User: This nanobody is paired with a glycosyltransferase family A protein from Microcystis aeruginosa.

Target: MLASFNQPILSIVSPTIGNFSGYWLQQLLSVQGNVEFILVYPPGTTAAFIADPRVKILYSLYKGETPQRAFGLMNATGQYILALDDDDFVHPDVVSHIPHPQLSHKLSPSRDLSKNT

Starting nanobody: QVQLVESGGGLVQAGGSLRLSCTASGRTSGIKVMAWFRQAPGKERDRVSAINPKGGISWYHDSVKGRFTISRDNAKNTVYLQMNSLKPEDTAVYYCAASELLAVDDESEYNYWGQGTQVTVSS

The predicted pose of the binder on its target:
């Protein structure tokens, strides 16, 4: 075996306070493949039950988009990591378009996923 | 479109066990969450446990964590609530509920409800 078959190909890290739309969540979870979705909440909040086992709920030590994102990045286990705001979108096939190993390990939301709203 | 039928309620002594069952029928392919709620007399209805029907993730209210176990049998379209170490405070009508939403917080986000089954725990 050339790689761990338990490791996600992609970690999508999203800082949030839980006010994301149902449409955003539906589009996020439409991403196909071995993906972990890391939603990072500030301390003192309570996350809703999200019915997808690929979702991991984390609570950061400090409130704020920057510390929440950092906490998610520190806990990401994927071969590639995507930082995605909870109002930005990614194509469901994103994993199939990740370049071979000598290329970039990260996808930029601004390059791939900024949808006008 | 979806019918939920509960069974397994009854009278039990404190410290005892019961297993509730909820069988779903009809157009069940859109269901993302199944849950157990309970309502004691004079109290609001509270979510006790939740599970995704395809498995792999479950949730428990702190008051039942370690004592109750939610599980499912896909072949039977059935969700179970195994209730152990029952206390008089667990006395309530227990309802099975289902949602087509991916993220659910309160009872208003559940589309389908069973009729409820009484659980009574005597001291």
């Amino acid at each position: 075996m050339l790689a761990s078959f338990n490791q996600p190909i992609l970690s999508i890290v999203s800082p949030t306070i839980g006010n994301f739309s149902g449409y955003w969540l539906q589009q996020l979870l439409s991403v196909q493949g071995n993906v972990e979705f890391i939603l990072v909440y500030p301390p003192g909040t309570t996350a809703a039950f999200i019915a997808d086992p690929r979702v991991k709920i984390l609570y950061s030590l400090y409130k704020g988009e920057t510390p929440q994102r950092a906490f998610g990045l520190m806990n990401a286990t994927g071969q590639y990591i995507l930082a995605l705001d909870d109002d930005d979108f990614v194509h469901p096939d994103v994993v199939s378009h990740i370049p071979h190993p000598q290329l970039s390990h990260k996808l930029s939301p601004s390059r791939d996923l900024s949808k006008n709203t | 479109q979806v019918q939920l039928v509960e069974s397994g309620g009854g009278l039990v002594q404190a410290g005892g066990s019961l297993r509730l069952s909820c069988t779903a029928s009809g157009r069940t392919s859109g269901i993302k969450v199944m849950a157990w709620f309970r309502q004691a007399p004079g109290k609001e209805r509270d979510r006790v446990s939740a599970i995704n029907p395809k498995g792999g993730i479950s949730w428990y209210h702190d008051s039942v964590k370690g004592r109750f176990t939610i599980s499912r049998d896909n072949a039977k379209n059935t969700v179970y609530l195994q209730m152990n170490s029952l206390k008089p405070e667990d006395t309530a009508v227990y309802y099975c509920a289902a949602s087509e939403l991916l993220a659910v917080d309160d009872e208003s986000e559940y589309n389908y409800w069973g009729q409820g089954t009484q659980v009574t725990v005597s001291s």

How does the starting design sit?

Expert: It gathers around a target loop running from A48 to P53. Numbering is sequential along each chain, without an antibody scheme. The binder's V33 in CDR1, A50, I57 and W59 in CDR2, and V104 in CDR3 all touch target F49. Binder V104 and L102 form backbone-to-backbone hydrogen bonds with target F49 and A51, respectively. At the edges, binder N52 meets target A51, I57 meets P53, L102 meets L29 and D105 meets A48.

All structures and binding outcomes here are predictions, with no measured affinities behind them.

User: Binder G55, in CDR2, grazes target P53. Determine whether predicted binding rises after G55->R.

Expert: No, it falls. The variant has no reliable pose, so its contacts are unknown. A long, charged side chain may fit poorly where glycine had none.

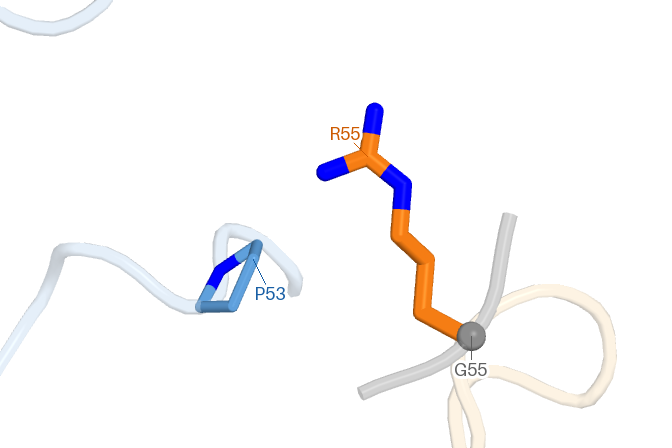
G55->R beside target P53, with the old side chain gray, the new one orange and target residues blue. Only one of the repeated predictions is pictured each time, with dashes for its possible hydrogen bonds; the text counts only contacts that most of the models share.

User: Binder A103, in CDR3, lightly touches target L25, A48, F49 and I50. Does the A103->T variant represent a predicted improvement?

Expert: No, a regression, with no dependable placement on the target. Threonine branches right beside the backbone, which may be too bulky for this recess.

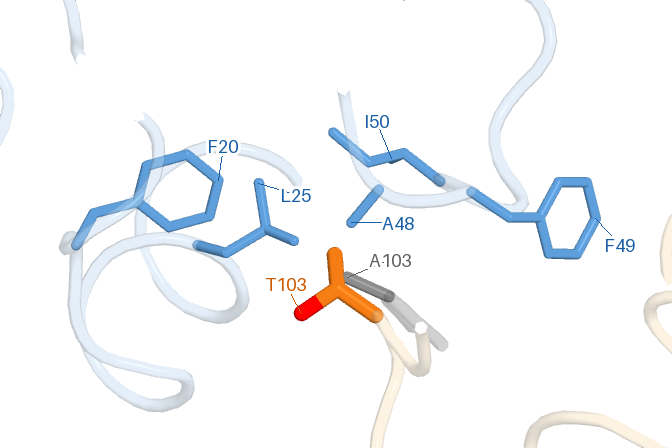
A103->T with target F20, L25, A48, F49 and I50.

User: Binder I57 rests against target F49 and P53. Is I57->W expected to improve binding, or is it a liability?

Expert: It's a liability. No convincing pose emerges, perhaps because the large indole ring cannot fit alongside the target loop.

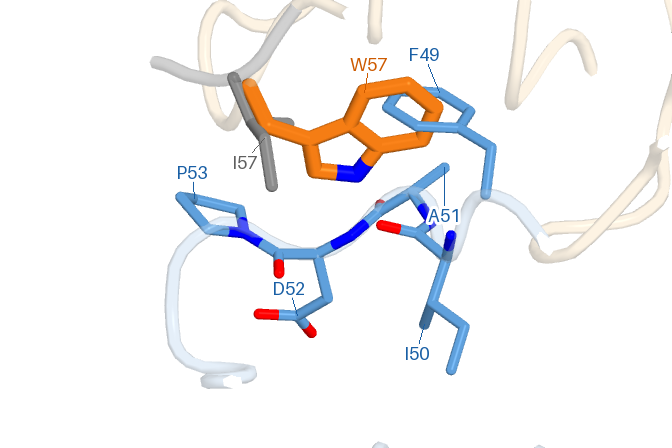
I57->W, overlaid on the earlier design's pose, with target F49 through P53.

User: Binder A50 contacts target F49. Determine whether computed binding rises after A50->V.

Expert: Yes, it rises. Binder V50 keeps that contact, and binder N52 now reaches F49 too. Valine's extra methyl groups probably fill space beside the aromatic ring. This becomes the best design so far, and the next round builds on it.

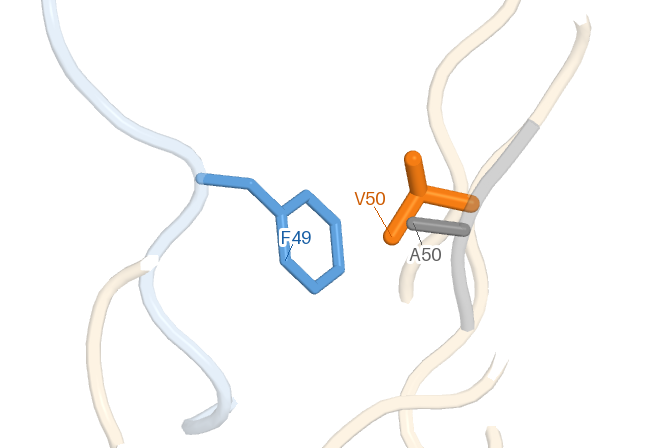
A50->V beside target F49.

User: Binder A103 still skims target L25, A48, F49 and I50. Does A103->S represent an improvement in modelled binding?

Expert: No; it is neither better nor worse, so alanine stays. Serine makes the same light contacts. Since it also carries a hydroxyl, threonine's trouble was more likely bulk than polarity.

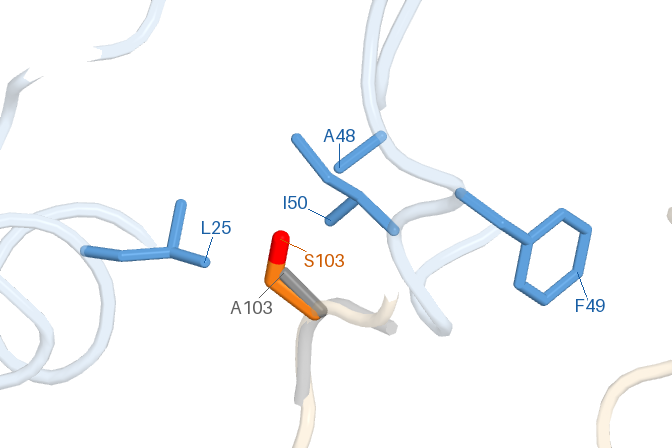
A103->S with target L25, A48, F49 and I50.

User: Binder V33 leans on target F49. Does V33->F improve predicted binding, or is it a liability?

Expert: It's a serious liability, leaving no trustworthy pose. Aromatic rings can stack well, but this one may claim the space that F49 needs.

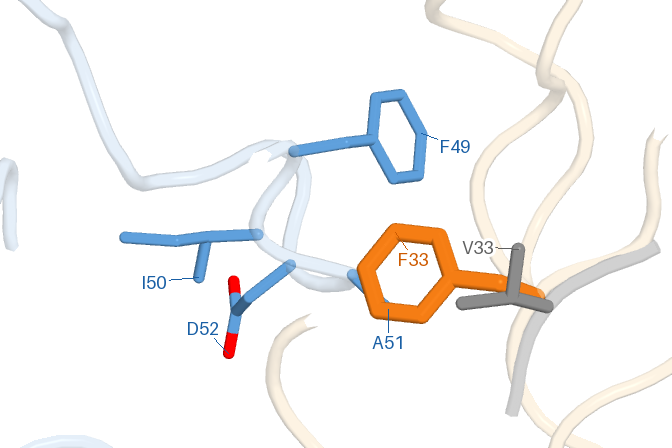
V33->F, overlaid on the earlier design's pose, with target F49 through D52.

User: Binder V104 both packs against target F49 and hydrogen-bonds to it through the backbone. Determine whether predicted binding rises after V104->T.

Expert: No, it falls sharply, and the binder's placement becomes uncertain. Threonine has nearly valine's shape, so the likely cost is swapping a methyl for a hydroxyl against a nonpolar ring.

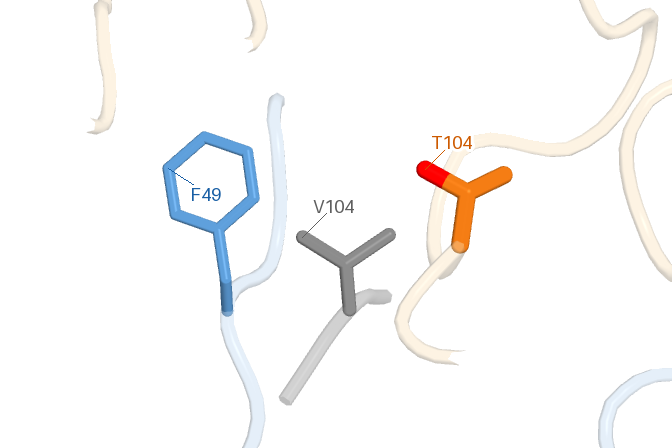
V104->T beside target F49.

User: Binder L102 now lies against target Q26, keeping its backbone bond to A51. Does L102->F represent a predicted improvement?

Expert: No, a regression. There is no reliable pose to inspect, but a rigid ring may fit less readily than leucine against the target's helix.

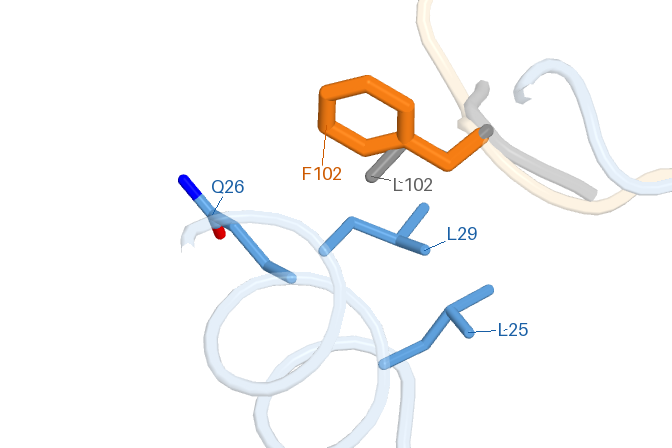
L102->F with target L25, Q26 and L29.

User: Binder N52 touches target F49 and A51. Is N52->L expected to improve binding, or is it a liability?

Expert: It's a major liability, with no credible pose. Leucine is close to asparagine in size, which suggests that the polar amide matters beside the target's backbone.

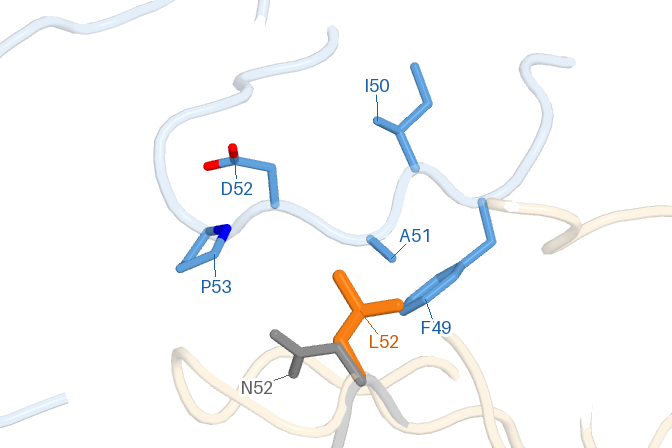
N52->L, overlaid on the earlier design's pose, with target F49 through P53.

User: Binder I57 currently contacts target F49, A51, D52 and P53. Determine whether computed binding rises after I57->N.

Expert: Yes, it rises greatly. N57 still touches F49 and P53, and it adds a hydrogen bond to the backbone of target I50. That bond probably outweighs the lost packing, since an amide can satisfy a backbone group that isoleucine can only cover. The best design so far now carries A50->V and I57->N.

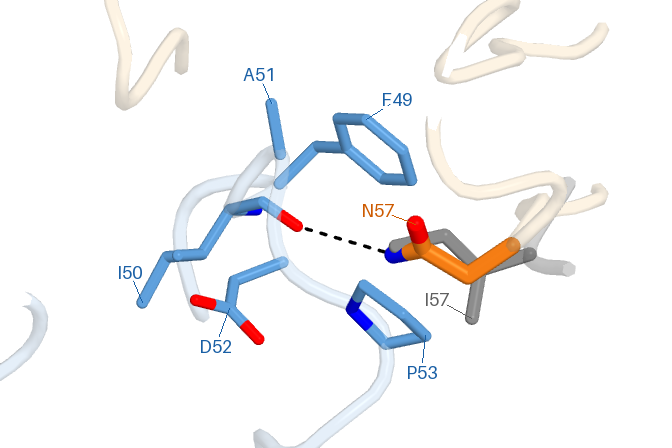
I57->N with target F49 through P53.

User: With N57 in place, binder G55 still just brushes target P53. Does G55->R represent a predicted improvement here?

Expert: No, a large regression. R55 presses on P53, while binder N57 gains a hydrogen bond to the backbone of target A51 but loses its packing against F49. Arginine seems to shift its neighbor unfavorably, despite the added contacts.

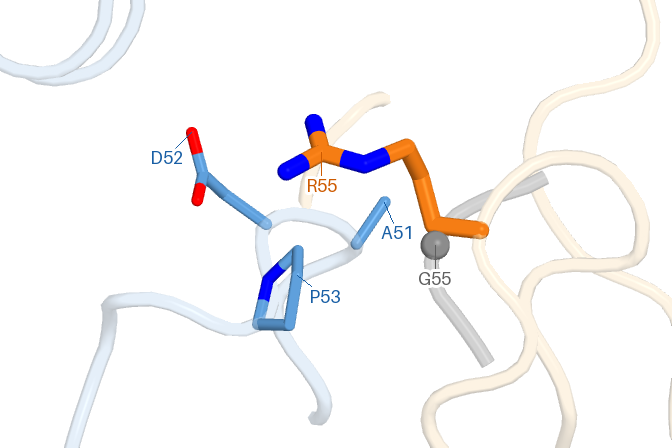
G55->R with target A51, D52 and P53.

User: At that same glycine, with its faint contact to target P53, does G55->S improve modelled binding, or is it a liability?

Expert: It's a severe liability. S55 packs against P53, and binder N57 loses its bond to target I50. Even a small side chain appears disruptive, so this turn may need glycine's lack of bulk or its backbone freedom.

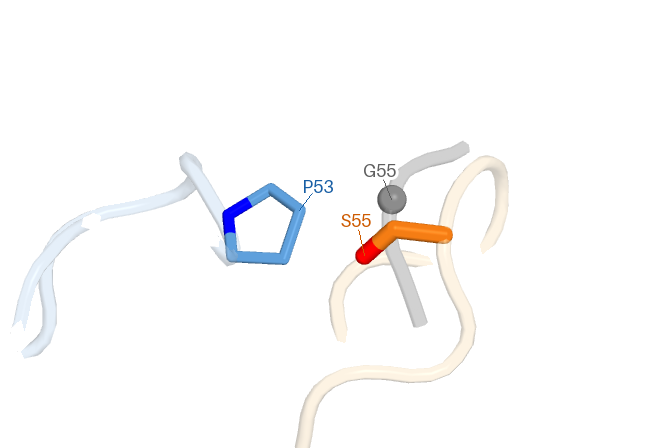
G55->S beside target P53.

User: Binder N57 touches target F49 and P53 and bonds to the I50 backbone. Determine whether predicted binding rises after N57->F.

Expert: No, it falls steeply, and no dependable pose remains. Phenylalanine cannot make the side-chain hydrogen bond and, like tryptophan, may crowd the loop.

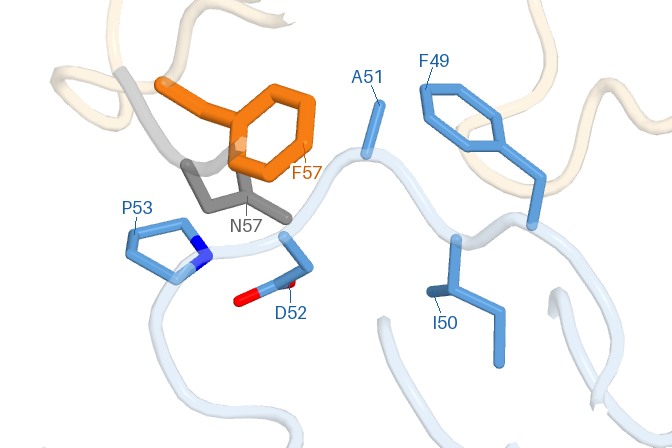
N57->F with target F49 through P53.

User: Starting again from N57, with that same packing and backbone bond, does N57->Y represent a predicted improvement?

Expert: No, a large regression. Y57 keeps contact with target F49 and P53, but the bond to I50 is gone. Tyrosine's hydroxyl presumably sits too far out to replace the short amide.

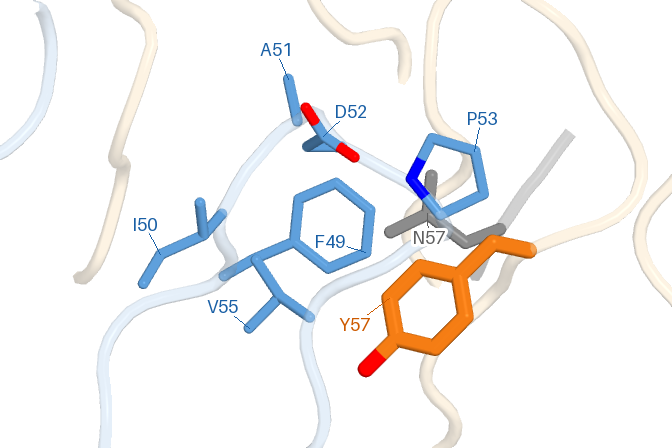
N57->Y with target F49 through P53 and V55.

User: Binder V104 holds target F49 through packing and a backbone bond. Is V104->I expected to improve binding, or is it a liability?

Expert: It's a liability. The backbone bond survives, but the packing against F49 is lost. Together with threonine, this suggests that the position needs both valine's size and its nonpolar surface.

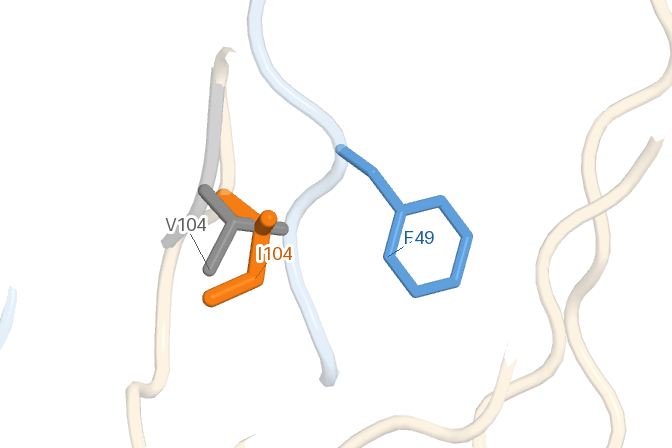
V104->I beside target F49.

User: Binder N52 touches target F49 and A51, and by now also hydrogen-bonds to the A51 backbone. Determine whether computed binding rises after N52->Y.

Expert: No, it falls a long way, with no convincing pose. Like leucine, tyrosine removes the compact amide that appears suited to this backbone, and it adds bulk as well.

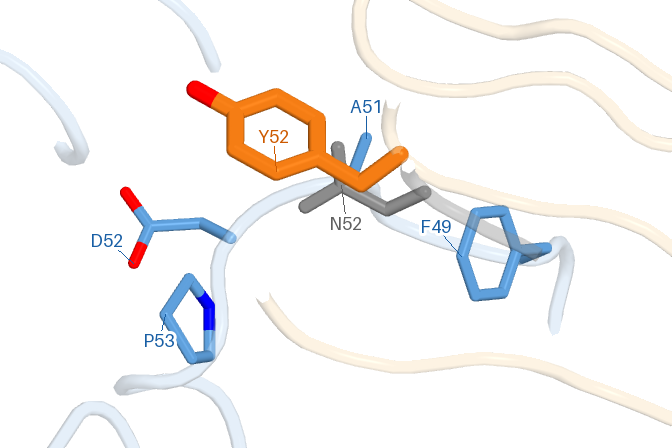
N52->Y with target F49, A51, D52 and P53.

User: Binder W59 lies against target F49. Does W59->L represent an improvement in predicted binding?

Expert: Yes, an improvement. L59 also packs against F49, so the contacts alone don't explain the gain. A smaller side chain may simply fit more comfortably. W59->L joins the best design so far.

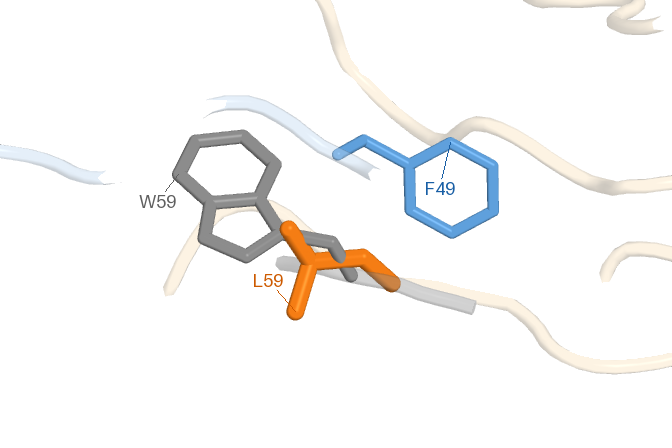
W59->L beside target F49.

User: With L59 in place, binder G55 remains at the fringe of target P53. Does G55->R now improve modelled binding, or is it a liability?

Expert: It's a heavy liability. R55 contacts P53, and binder N57 again loses its packing against target F49. The strain on this turn seems to persist whether position 59 holds tryptophan or leucine.

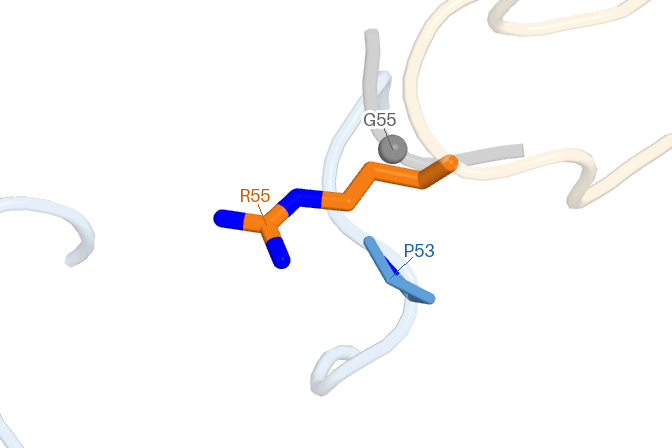
G55->R beside target P53.

User: Binder L59 rests on target F49. Determine whether predicted binding rises after L59->Q.

Expert: No, it stays about flat, so leucine is kept. Q59 still touches F49. Glutamine and leucine are similar in size, which suggests that being smaller than tryptophan matters more here than being nonpolar.

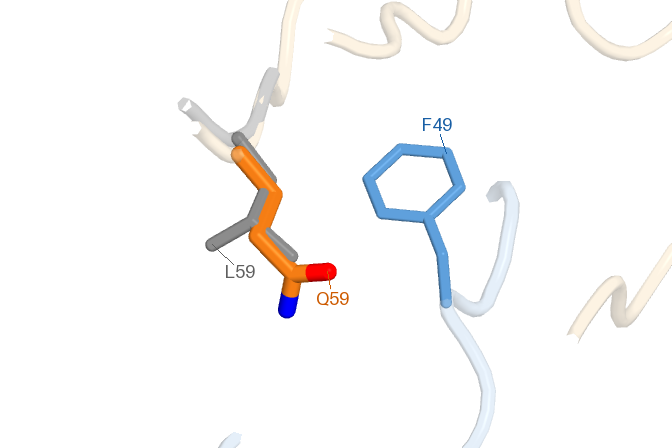
L59->Q beside target F49.

User: Which design is best overall?

Expert: The one with the mutations A50->V, I57->N and W59->L, all in CDR2. It is predicted to bind far better than the starting design, and its interface is modelled with confidence.

Final nanobody: QVQLVESGGGLVQAGGSLRLSCTASGRTSGIKVMAWFRQAPGKERDRVSVINPKGGNSLYHDSVKGRFTISRDNAKNTVYLQMNSLKPEDTAVYYCAASELLAVDDESEYNYWGQGTQVTVSS

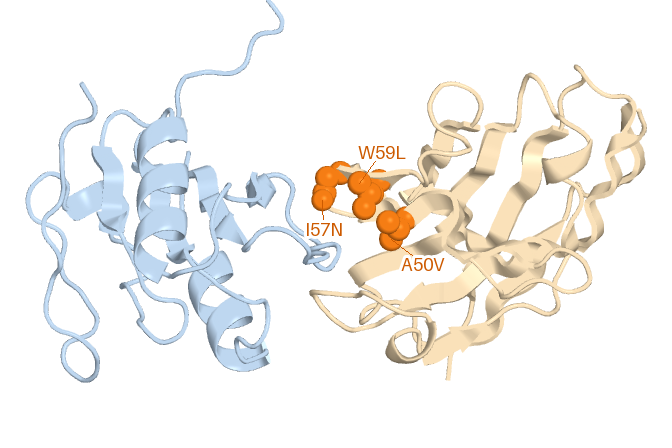
The whole final complex, with the target pale blue, the binder pale orange and the side chains that differ from the start as orange spheres.

User: What does this target want from a binder?

Expert: The predictions favor a snug pocket around target F49, lined with modest side chains: valines at binder positions 33, 50 and 104, and leucine or glutamine at 59.

They also favor hydrogen bonds to the target loop's backbone. Binder N57 and N52 supply short amides for target I50 and A51, while the backbones of binder V104 and L102 pair with target F49 and A51. Around the rim, binder L102 rests on target Q26, and D105, never varied, on A48. Binder position 103 suits alanine or serine, and 55 does best as glycine.

The changes to avoid are aromatic rings at binder positions 33, 52, 57 and 102, leucine at 52, threonine at 103, threonine or isoleucine at 104, and arginine or serine at 55. In these models, a close fit around F49 and well-placed backbone bonds appear to count for more than added bulk.